# Mutating a minibinder against flavodoxin

The target is flavodoxin from Spirochaeta thermophila.

Target sequence: MSTLIVYYSHTGTTHEIVEILRSNLSCDIERISLRHPLPPRGWRLYLLGGYQSIFRRRPPLNPLGKDPSLYDTVILGFPVWAGHLPSPMRSLLSSGTIHHRRCAIFCSYAGNPGKALEEGVRLLEHHENRVVSIAGFREEMPSEDREQAILSWAETFR

Starting minibinder sequence: DEDYEDYEEDARDFMNKLAFNPKFNEYVFSFVDDPKLKAKIRALMKDFRKAVENADEKEKKKIEKVYFKKFFKLFDDFKEEKEKAQ

Backbone model:
């Protein structure tokens, strides 16, 4: 069973989750990126990223290098911005690029994940995907406990 | 697919949302603890609302762009002041 992880990571927290997942899954990796990047960190990122997330903006992405249609399972990963699906992931999921796939979805969040996972699931199902698993990984969790939660989640795909 | 707006359009819309959308205003203020910065943001937004109130569409676009830059400069200046105090 072939697996592709498609994810957005701005400050690296989602990327860290992906690295833990790939240590336990045989998979390929696709990190998406914006054609017009957001600021790397800081309050400018919170303000602009939050704006885009709250108002459901869909900024253009760079083209994907991998074709999701070649994979049995597609895992979607992203950070939560302002309690919503972040704009890069909203662009991807709204495009229909991922369709008719078995999908799993996860997020990295501080505080409260809000509506982010729900929004992601709705967009995936709109494009005829089947969402079989959902997870949220809280950034405040101690590193060892958080890694164990990620590994335990990875085992459920077996 | 996506109808991505120009970066300038997002900047202008940002200012309008900050000034006229209470939920977004609340979001921005949720991570501003410093009373001086709060006061400066409130004063800037009061000036912005007044400036766009009587402006035609051409003037409004210009005002929005200018105030977007002023708004982010407030945060840049605030961060510099905190770093110097360290």
């Amino acid at each position: 069973m072939s697996t592709l992880i498609v994810y957005y990571s701005h400050t690296g927290t989602t990327h860290e989750i992906v690295e833990i997942l790939r240590s336990n899954l045989s998979c390929d990796i696709e990190r998406i990126s914006l054609r017009h990047p957001l600021p790397p960190r800081g309050w400018r990122l919170y303000l602009l990223g939050g704006y885009q997330s709250i108002f459901r903006r869909r900024p253009p992405l760079n083209p994907l290098g991998k074709d999701p249609s070649l994979y049995d399972t597609v895992i979607l990963g992203f950070p939560v911005w302002a309690g919503h699906l972040p704009s890069p992931m909203r662009s991807l999921l709204s495009s229909g690029t991922i369709h008719h796939r078995r999908c799993a979805i996860f997020c990295s969040y501080a505080g409260n994940p809000g509506k982010a996972l729900e929004e992601g699931v709705r967009l995936l199902e709109h494009h005829e995907n089947r969402v079989v698993s959902i997870a949220g990984f809280r950034e405040e969790m101690p590193s060892e406990d958080r890694e164990q939660a990620i590994l335990s989640w990875a085992e459920t795909f077996r | 697919d996506e109808d991505y707006e120009d970066y300038e359009e997002d900047a202008r819309d940002f200012m309008n949302k900050l000034a006229f959308n209470p939920k977004f205003n609340e979001y921005v203020f949720s991570f501003v603890d410093d009373p001086k910065l709060k006061a400066k943001i409130r004063a800037l937004m009061k000036d912005f609302r007044k400036a766009v109130e009587n402006a035609d569409e051409k003037e409004k676009k210009k005002i929005e762009k200018v105030y977007f830059k002023k708004f982010f400069k407030l945060f840049d200046d605030f961060k510099e002041e905190k770093e110097k105090a360290q």

All structures and binding outcomes described here are computed predictions, not measurements.

Mutant 1. The binder mutations Tyr27Arg in helix 3 and Phe72Trp in helix 5 sharply decrease predicted affinity, so the starting design remains the baseline. Tyr27 normally hydrogen-bonds to the backbone of target Tyr46 and rests against target Gly50, Ile54 and Ala82, while Phe72 meets target Trp43, Arg44, Leu47 and Leu48. The mutant cannot be placed reliably on the target. Added charge or bulk may disturb this largely nonpolar surface.

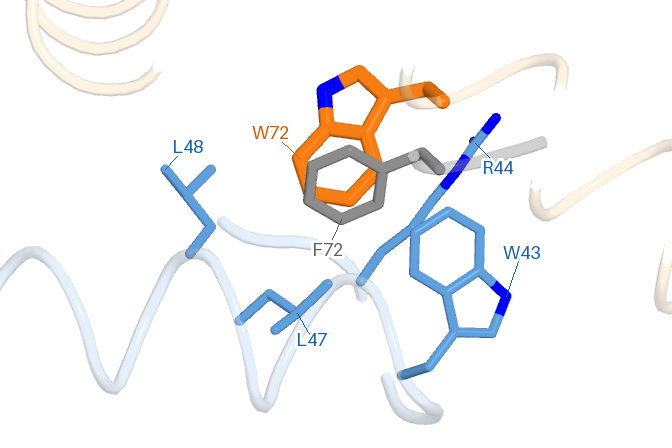
Binder mutation Phe72Trp, with the old side chain gray, the new one orange, and target Trp43, Arg44, Leu47 and Leu48 blue. These views use one predicted model apiece and draw its polar contacts as dashes; the discussion ignores those that don't recur across predictions.

Mutant 2. With Asp3Phe in helix 1 and Asn21Ser in a loop, the binder outperforms the baseline in silico. Asp3 has no stable partner, whereas phenylalanine reaches target Leu38, Pro39 and Leu48. Ser21 largely gives up the contact that asparagine makes with target Phe55, and binder Lys23 replaces Phe24 against target Ile54. Covering more hydrophobic surface plausibly explains the gain, although neither mutation is tested alone. Both enter the baseline.

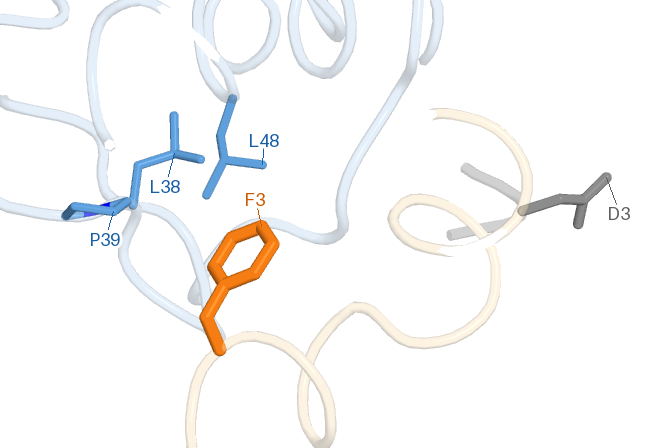
Binder mutation Asp3Phe beside target Leu38, Pro39 and Leu48, with the earlier binder superimposed on the new pose.

Mutant 3. Asp10Leu in helix 2, together with Phe75Met and Asp76Glu in helix 5, is expected to reduce affinity. Leucine still touches target Tyr51 but cannot reproduce the aspartate's hydrogen bond to target Gln52 or its salt bridge with target Arg57. Met75 keeps target Trp43 and loses Leu47, while Glu76 preserves the salt bridge with target Arg44. The losses at positions 10 and 75 are the likelier causes, and the baseline stands.

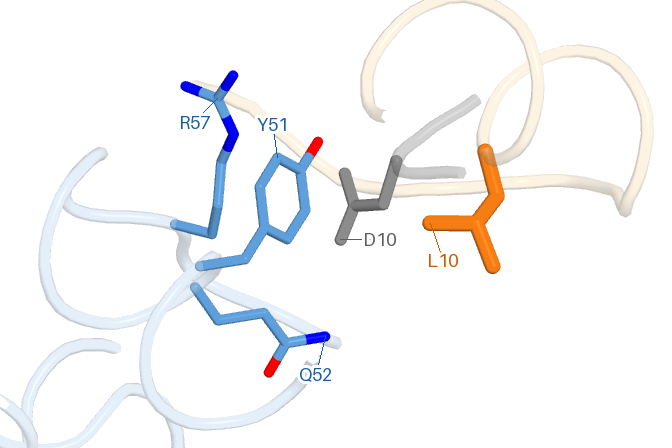
Binder mutation Asp10Leu with target Tyr51, Gln52 and Arg57.

Mutant 4. Combining the loop mutation Tyr7Arg with Asp10Asn leaves predicted affinity about the same. Tyr7 hydrogen-bonds to the backbone of target His36 and lies against that residue and target Pro59, whereas arginine finds no lasting partner. Asn10 loses the links to target Gln52 and Arg57 and only grazes Tyr51. The contacts do not explain why these losses are tolerated. Neither mutation is retained.

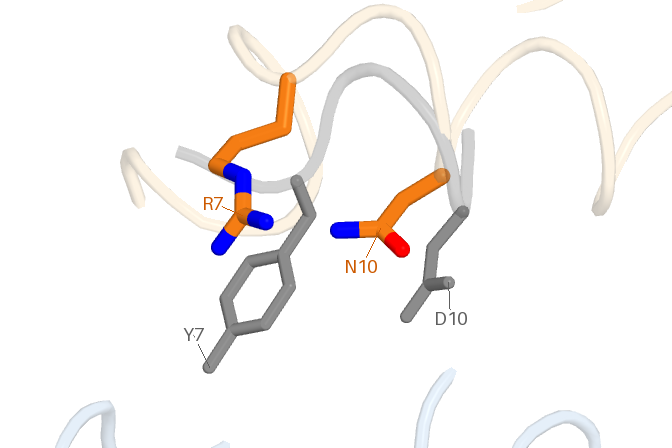
Binder mutations Tyr7Arg and Asp10Asn, with the earlier binder superimposed on the new pose.

Mutant 5. The predicted effect of Tyr7Ile with Phe72Asp is strongly negative, and both are discarded. No dependable model of the complex emerges. Isoleucine lacks the ring and hydroxyl that tyrosine presents near target His36, while aspartate puts a charge where Phe72 covers target Leu47 and Leu48. Removing a carboxylate from water is costly, which makes position 72 a reasonable suspect, though either mutation could contribute.

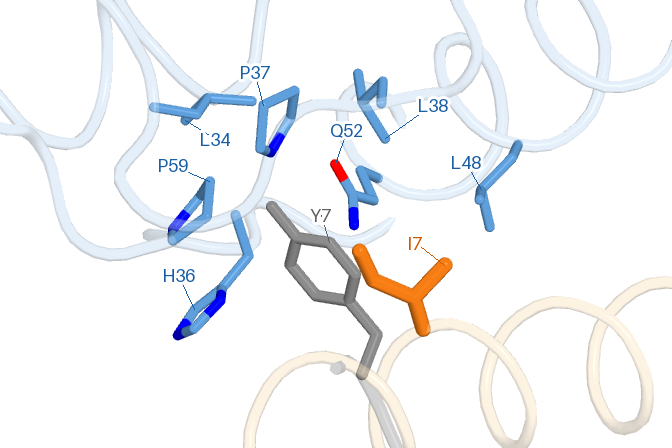
Binder mutation Tyr7Ile among target residues including His36, Pro37, Leu38 and Pro59.

Mutant 6. Phe3Glu, paired with Val28Phe in helix 3, is expected to hurt considerably. In the baseline, Phe3 covers target Leu38, Pro39 and Leu48, and the compact Val28 sits against target Leu47. Glutamate may be too polar for the first site, or phenylalanine too large for the second, but the mutant's binding position is too uncertain to tell. The baseline is unchanged.

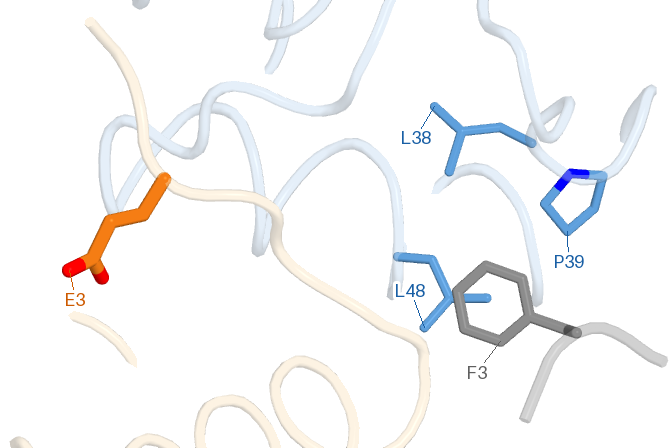
Binder mutation Phe3Glu near target Leu38, Pro39 and Leu48.

Mutant 7. A binder carrying Tyr7Ala and the helix 5 mutations Phe71Val and Asp76Tyr underperforms by a wide margin in silico. Its placement on the target is unresolved. The mutations remove the ring beside target His36 and Pro59, shorten a side chain that reaches target Leu47, and eliminate the charge paired with target Arg44. Weakening these separate sites together may be too much, and none of the mutations is kept.

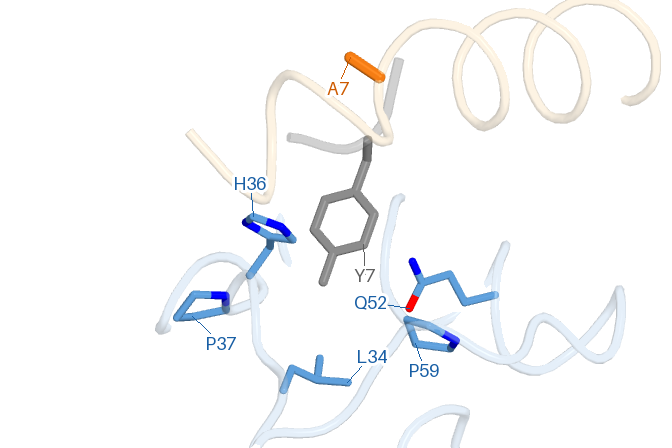
Binder mutation Tyr7Ala with target Leu34, His36, Pro37, Gln52 and Pro59.

Mutant 8. Phe24Trp in helix 3, Tyr27Lys and Phe72Leu together have an essentially neutral predicted effect. The larger Trp24 keeps target Tyr51 and Phe55 and adds Ile54. Lys27 retains only target Ile54 among the tyrosine's partners, and Leu72 touches target Trp43 and Arg44 but leaves Leu47 and Leu48. Gains may offset losses, or the lost contacts may matter little in this combination. The baseline stays as it is.

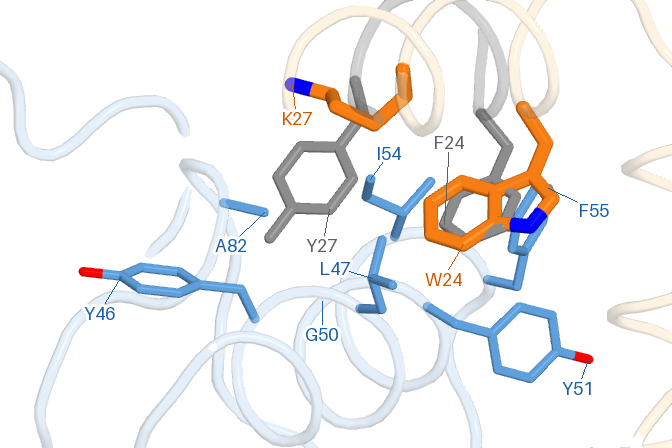
Binder mutations Phe24Trp and Tyr27Lys with target residues including Tyr46, Tyr51, Ile54 and Phe55.

Mutant 9. Asp10Asn alone decreases predicted affinity and is not adopted. Asparagine is nearly the same size as aspartate but carries no charge. The salt bridge with target Arg57 disappears, as do the hydrogen bond to target Gln52 and most of the contact with Tyr51. This suggests that the carboxylate matters, although the same mutation has no net cost alongside Tyr7Arg in mutant 4, so its value appears to depend on context.

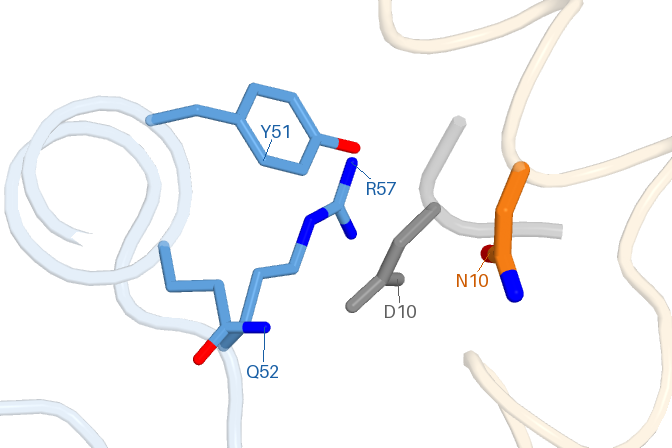
Binder mutation Asp10Asn beside target Tyr51, Gln52 and Arg57.

Mutant 10. Phe24Val, combined with Phe68Glu in helix 5, is expected to reduce affinity. Valine still reaches target Tyr51 and Phe55, but glutamate scarcely meets target Leu48, the partner of Phe68. The binder shifts, gaining contacts at target Arg58 and Pro59 while its Asp10 and Asp13 no longer rest against target Tyr51. A smaller side chain or a charge beside leucine could prompt this movement. Both mutations are dropped.

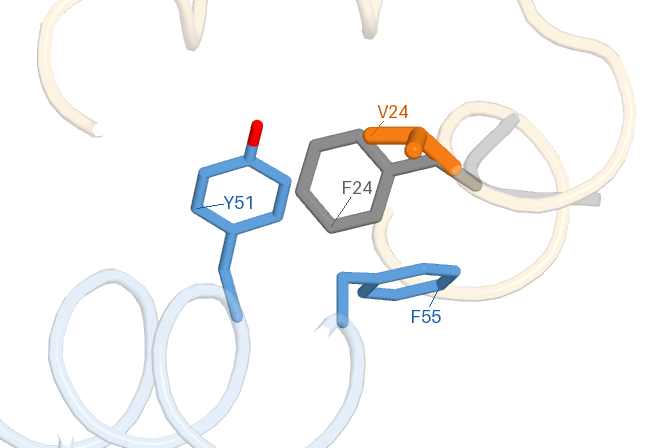
Binder mutation Phe24Val with target Tyr51 and Phe55, the earlier binder overlaid on the new pose.

Mutant 11. With Tyr27Phe, predicted affinity increases. Removing the hydroxyl sacrifices the hydrogen bond to the backbone of target Tyr46, but the ring stays against target Tyr46, Gly50, Ile54 and Ala82 and now reaches Leu47. Nearby, binder Phe24 regains target Ile54, while binder Phe31 loses target Leu47. The hydrogen bond may not have repaid the cost of holding a polar group in these nonpolar surroundings. This mutant becomes the baseline.

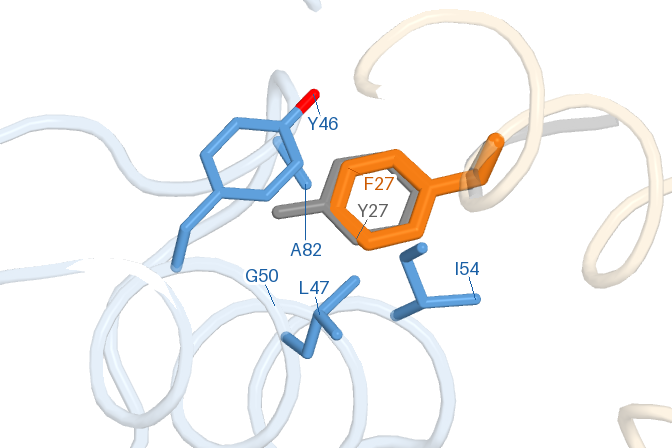
Binder mutation Tyr27Phe with target Tyr46, Leu47, Gly50, Ile54 and Ala82.

Mutant 12. Lys17Phe in helix 2 has a strongly negative predicted effect and is set aside. Lysine lies against target Phe55, presumably through the hydrocarbon part of its side chain. An aromatic replacement might seem compatible, yet it yields no trustworthy bound arrangement. The position may need lysine's flexibility, slender shape or charge; the contacts do not settle which.

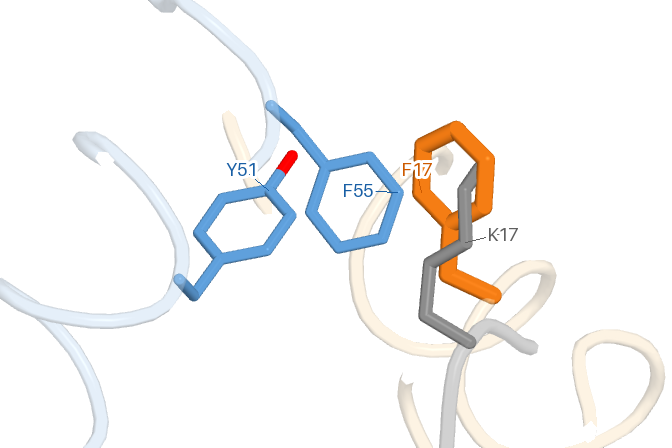
Binder mutation Lys17Phe near target Tyr51 and Phe55.

Mutant 13. Asp10Pro, the reversion Ser21Asn and Phe31Tyr in helix 3 are together expected to hurt greatly. Asn21 recovers target Phe55, and Tyr31 keeps target Trp43 and Tyr46. Pro10, however, loses target Gln52 and Arg57, and binder Tyr7 loses its hydrogen bond to target His36. Proline lacks both a charge and a backbone amide hydrogen, so it may remove an anchor and distort helix 2 as well. The baseline is retained.

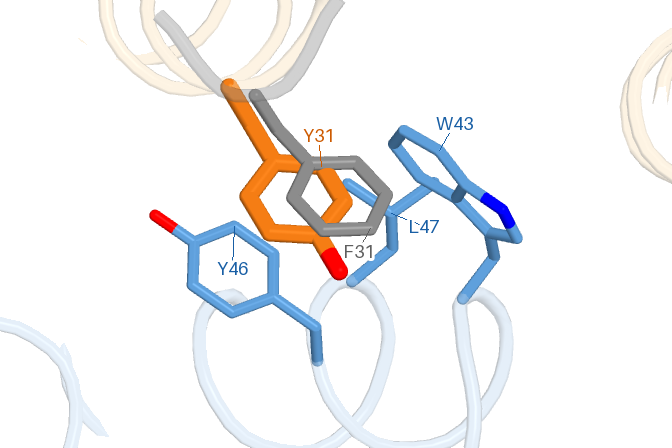
Binder mutation Phe31Tyr with target Trp43, Tyr46 and Leu47.

Mutant 14. Phe27Gln, the loop mutation Asn54Gly and Phe78Ile in helix 5 are expected to enhance affinity, and all three join the baseline. Gln27 gives up the ring's broad contact and merely brushes target Ile54. Binder positions 54 and 78 have no persistent target partner before or after. The contacts therefore do not explain the gain. An effect on the binder's own fold is possible, but no single mutation can be credited.

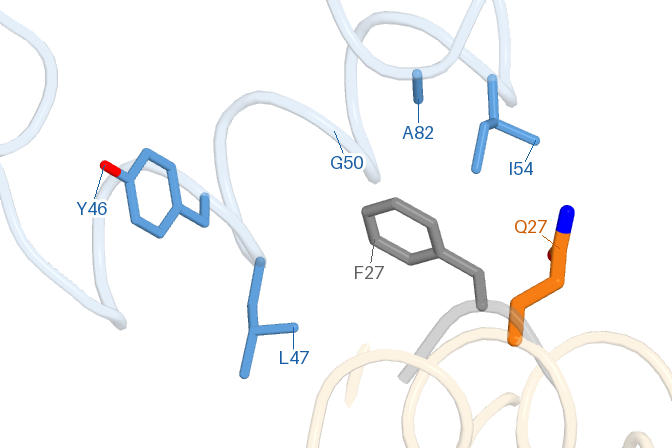
Binder mutation Phe27Gln with target Tyr46, Leu47, Gly50, Ile54 and Ala82.

Mutant 15. When Phe14Leu in helix 2 accompanies Phe71Leu, predicted affinity decreases steeply. Both leucines keep the old partners: target Leu47, Leu48 and Tyr51 for position 14, and target Leu47 for position 71. Elsewhere, binder Phe3 and Phe68 lose target Leu48 as binder Tyr7 gains it. The smaller side chains may fill the interface less snugly even while touching the same residues. Neither is carried forward.

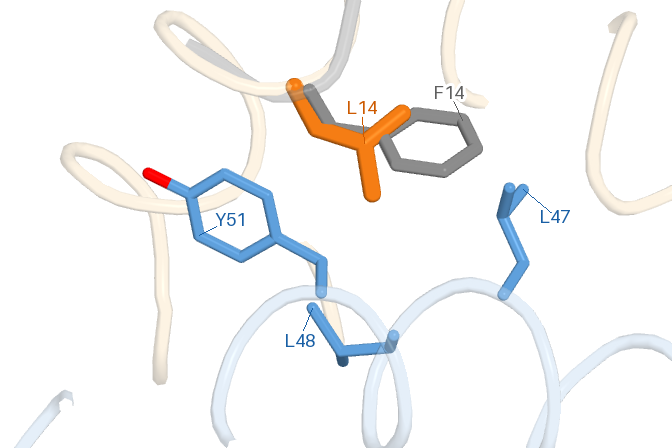
Binder mutation Phe14Leu with target Leu47, Leu48 and Tyr51.

Mutant 16. Pairing Phe14Leu with Phe31Met gives a binder that underperforms in silico. This time Leu14 holds only target Tyr51, losing Leu47 and Leu48. Met31 keeps target Trp43 and adds Leu47, and binder Glu9 forms a salt bridge with target Arg57, apparently without making up the difference. Together with mutant 15, this suggests a preference for phenylalanine at position 14, although Phe14Leu is never isolated. The baseline holds.

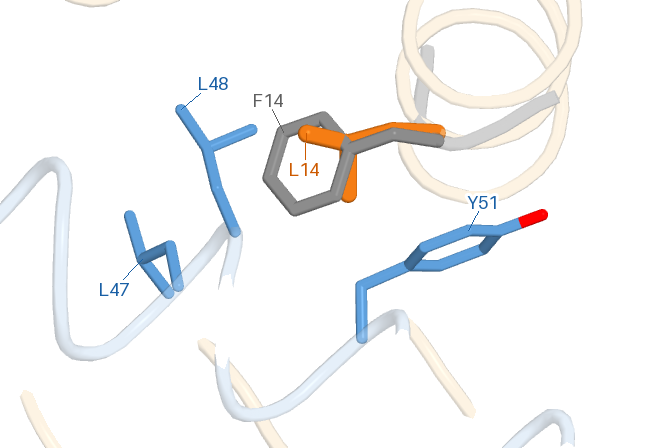
Binder mutation Phe14Leu in this mutant, beside target Leu47, Leu48 and Tyr51.

Mutant 17. Phe72Leu with Asp76Asn is expected to reduce affinity substantially, and neither is kept. The complex can no longer be modelled with confidence. Leucine offers less surface to target Arg44, Leu47 and Leu48, and asparagine cannot form the salt bridge with target Arg44. Because Phe72Leu is tolerated in mutant 8, the lost charge or the combination may be responsible, though the surrounding sequence also differs.

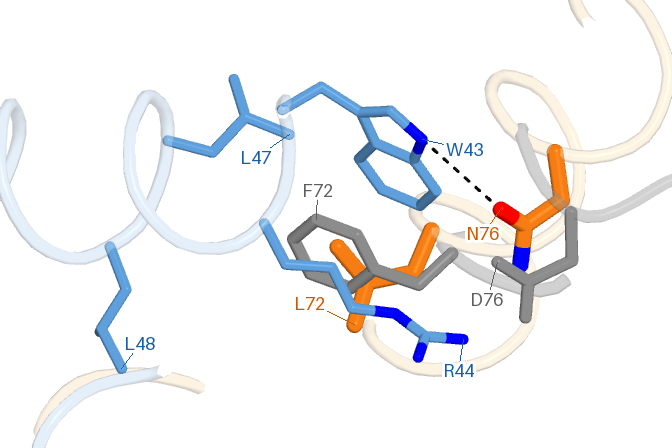
Binder mutations Phe72Leu and Asp76Asn with target Trp43, Arg44, Leu47 and Leu48.

The best design overall is mutant 14, which differs from the start by Asp3Phe, Asn21Ser, Tyr27Gln, Asn54Gly and Phe78Ile. It far outperforms the starting design in silico, and its interface is modelled with confidence.

Final minibinder sequence: DEFYEDYEEDARDFMNKLAFSPKFNEQVFSFVDDPKLKAKIRALMKDFRKAVEGADEKEKKKIEKVYFKKFFKLFDDIKEEKEKAQ

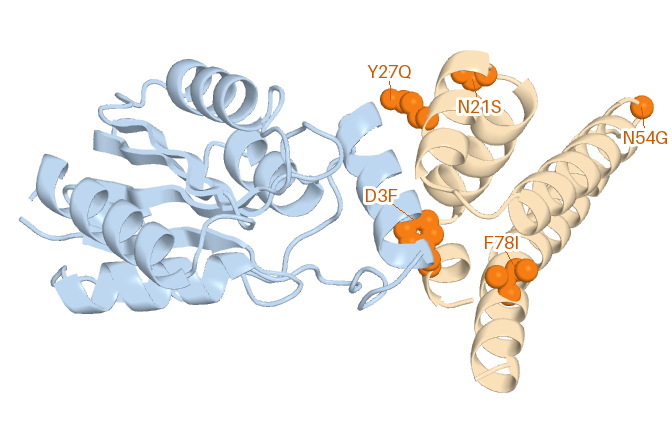
The final complex, with the target pale blue, the binder pale orange and side chains that differ from the start shown as orange spheres.

Against this target, the predictions favor broad hydrophobic coverage of the helical surface from Trp43 to Phe55. Binder Phe14 spans target Leu47, Leu48 and Tyr51, and binder Val28, Phe68, Phe71, Phe72 and Phe75 gather around the same leucines. Binder Phe31 covers target Trp43, Phe24 and Lys17 meet target Phe55, and Phe3 extends the interface to target Leu38. Aromatic side chains suit most of these positions, but lysine is preferred to phenylalanine at 17, and a compact residue appears safer at 28. Position 27 needs no hydrogen bond to the target: phenylalanine is favored over tyrosine, and glutamine is accommodated alongside Gly54 and Ile78.

Around this core, the predictions favor acidic side chains at binder positions 10 and 76, facing target Arg57 and Arg44 respectively. Binder Tyr7 supplies a hydrogen bond to the backbone of target His36, though it is dispensable in one combination. With the caution that most mutations are tested in groups, the predictions argue against neutralizing those acids, placing proline at 10, introducing negative charge at 3, 68 or 72, and shrinking the phenylalanines at 14 and 71.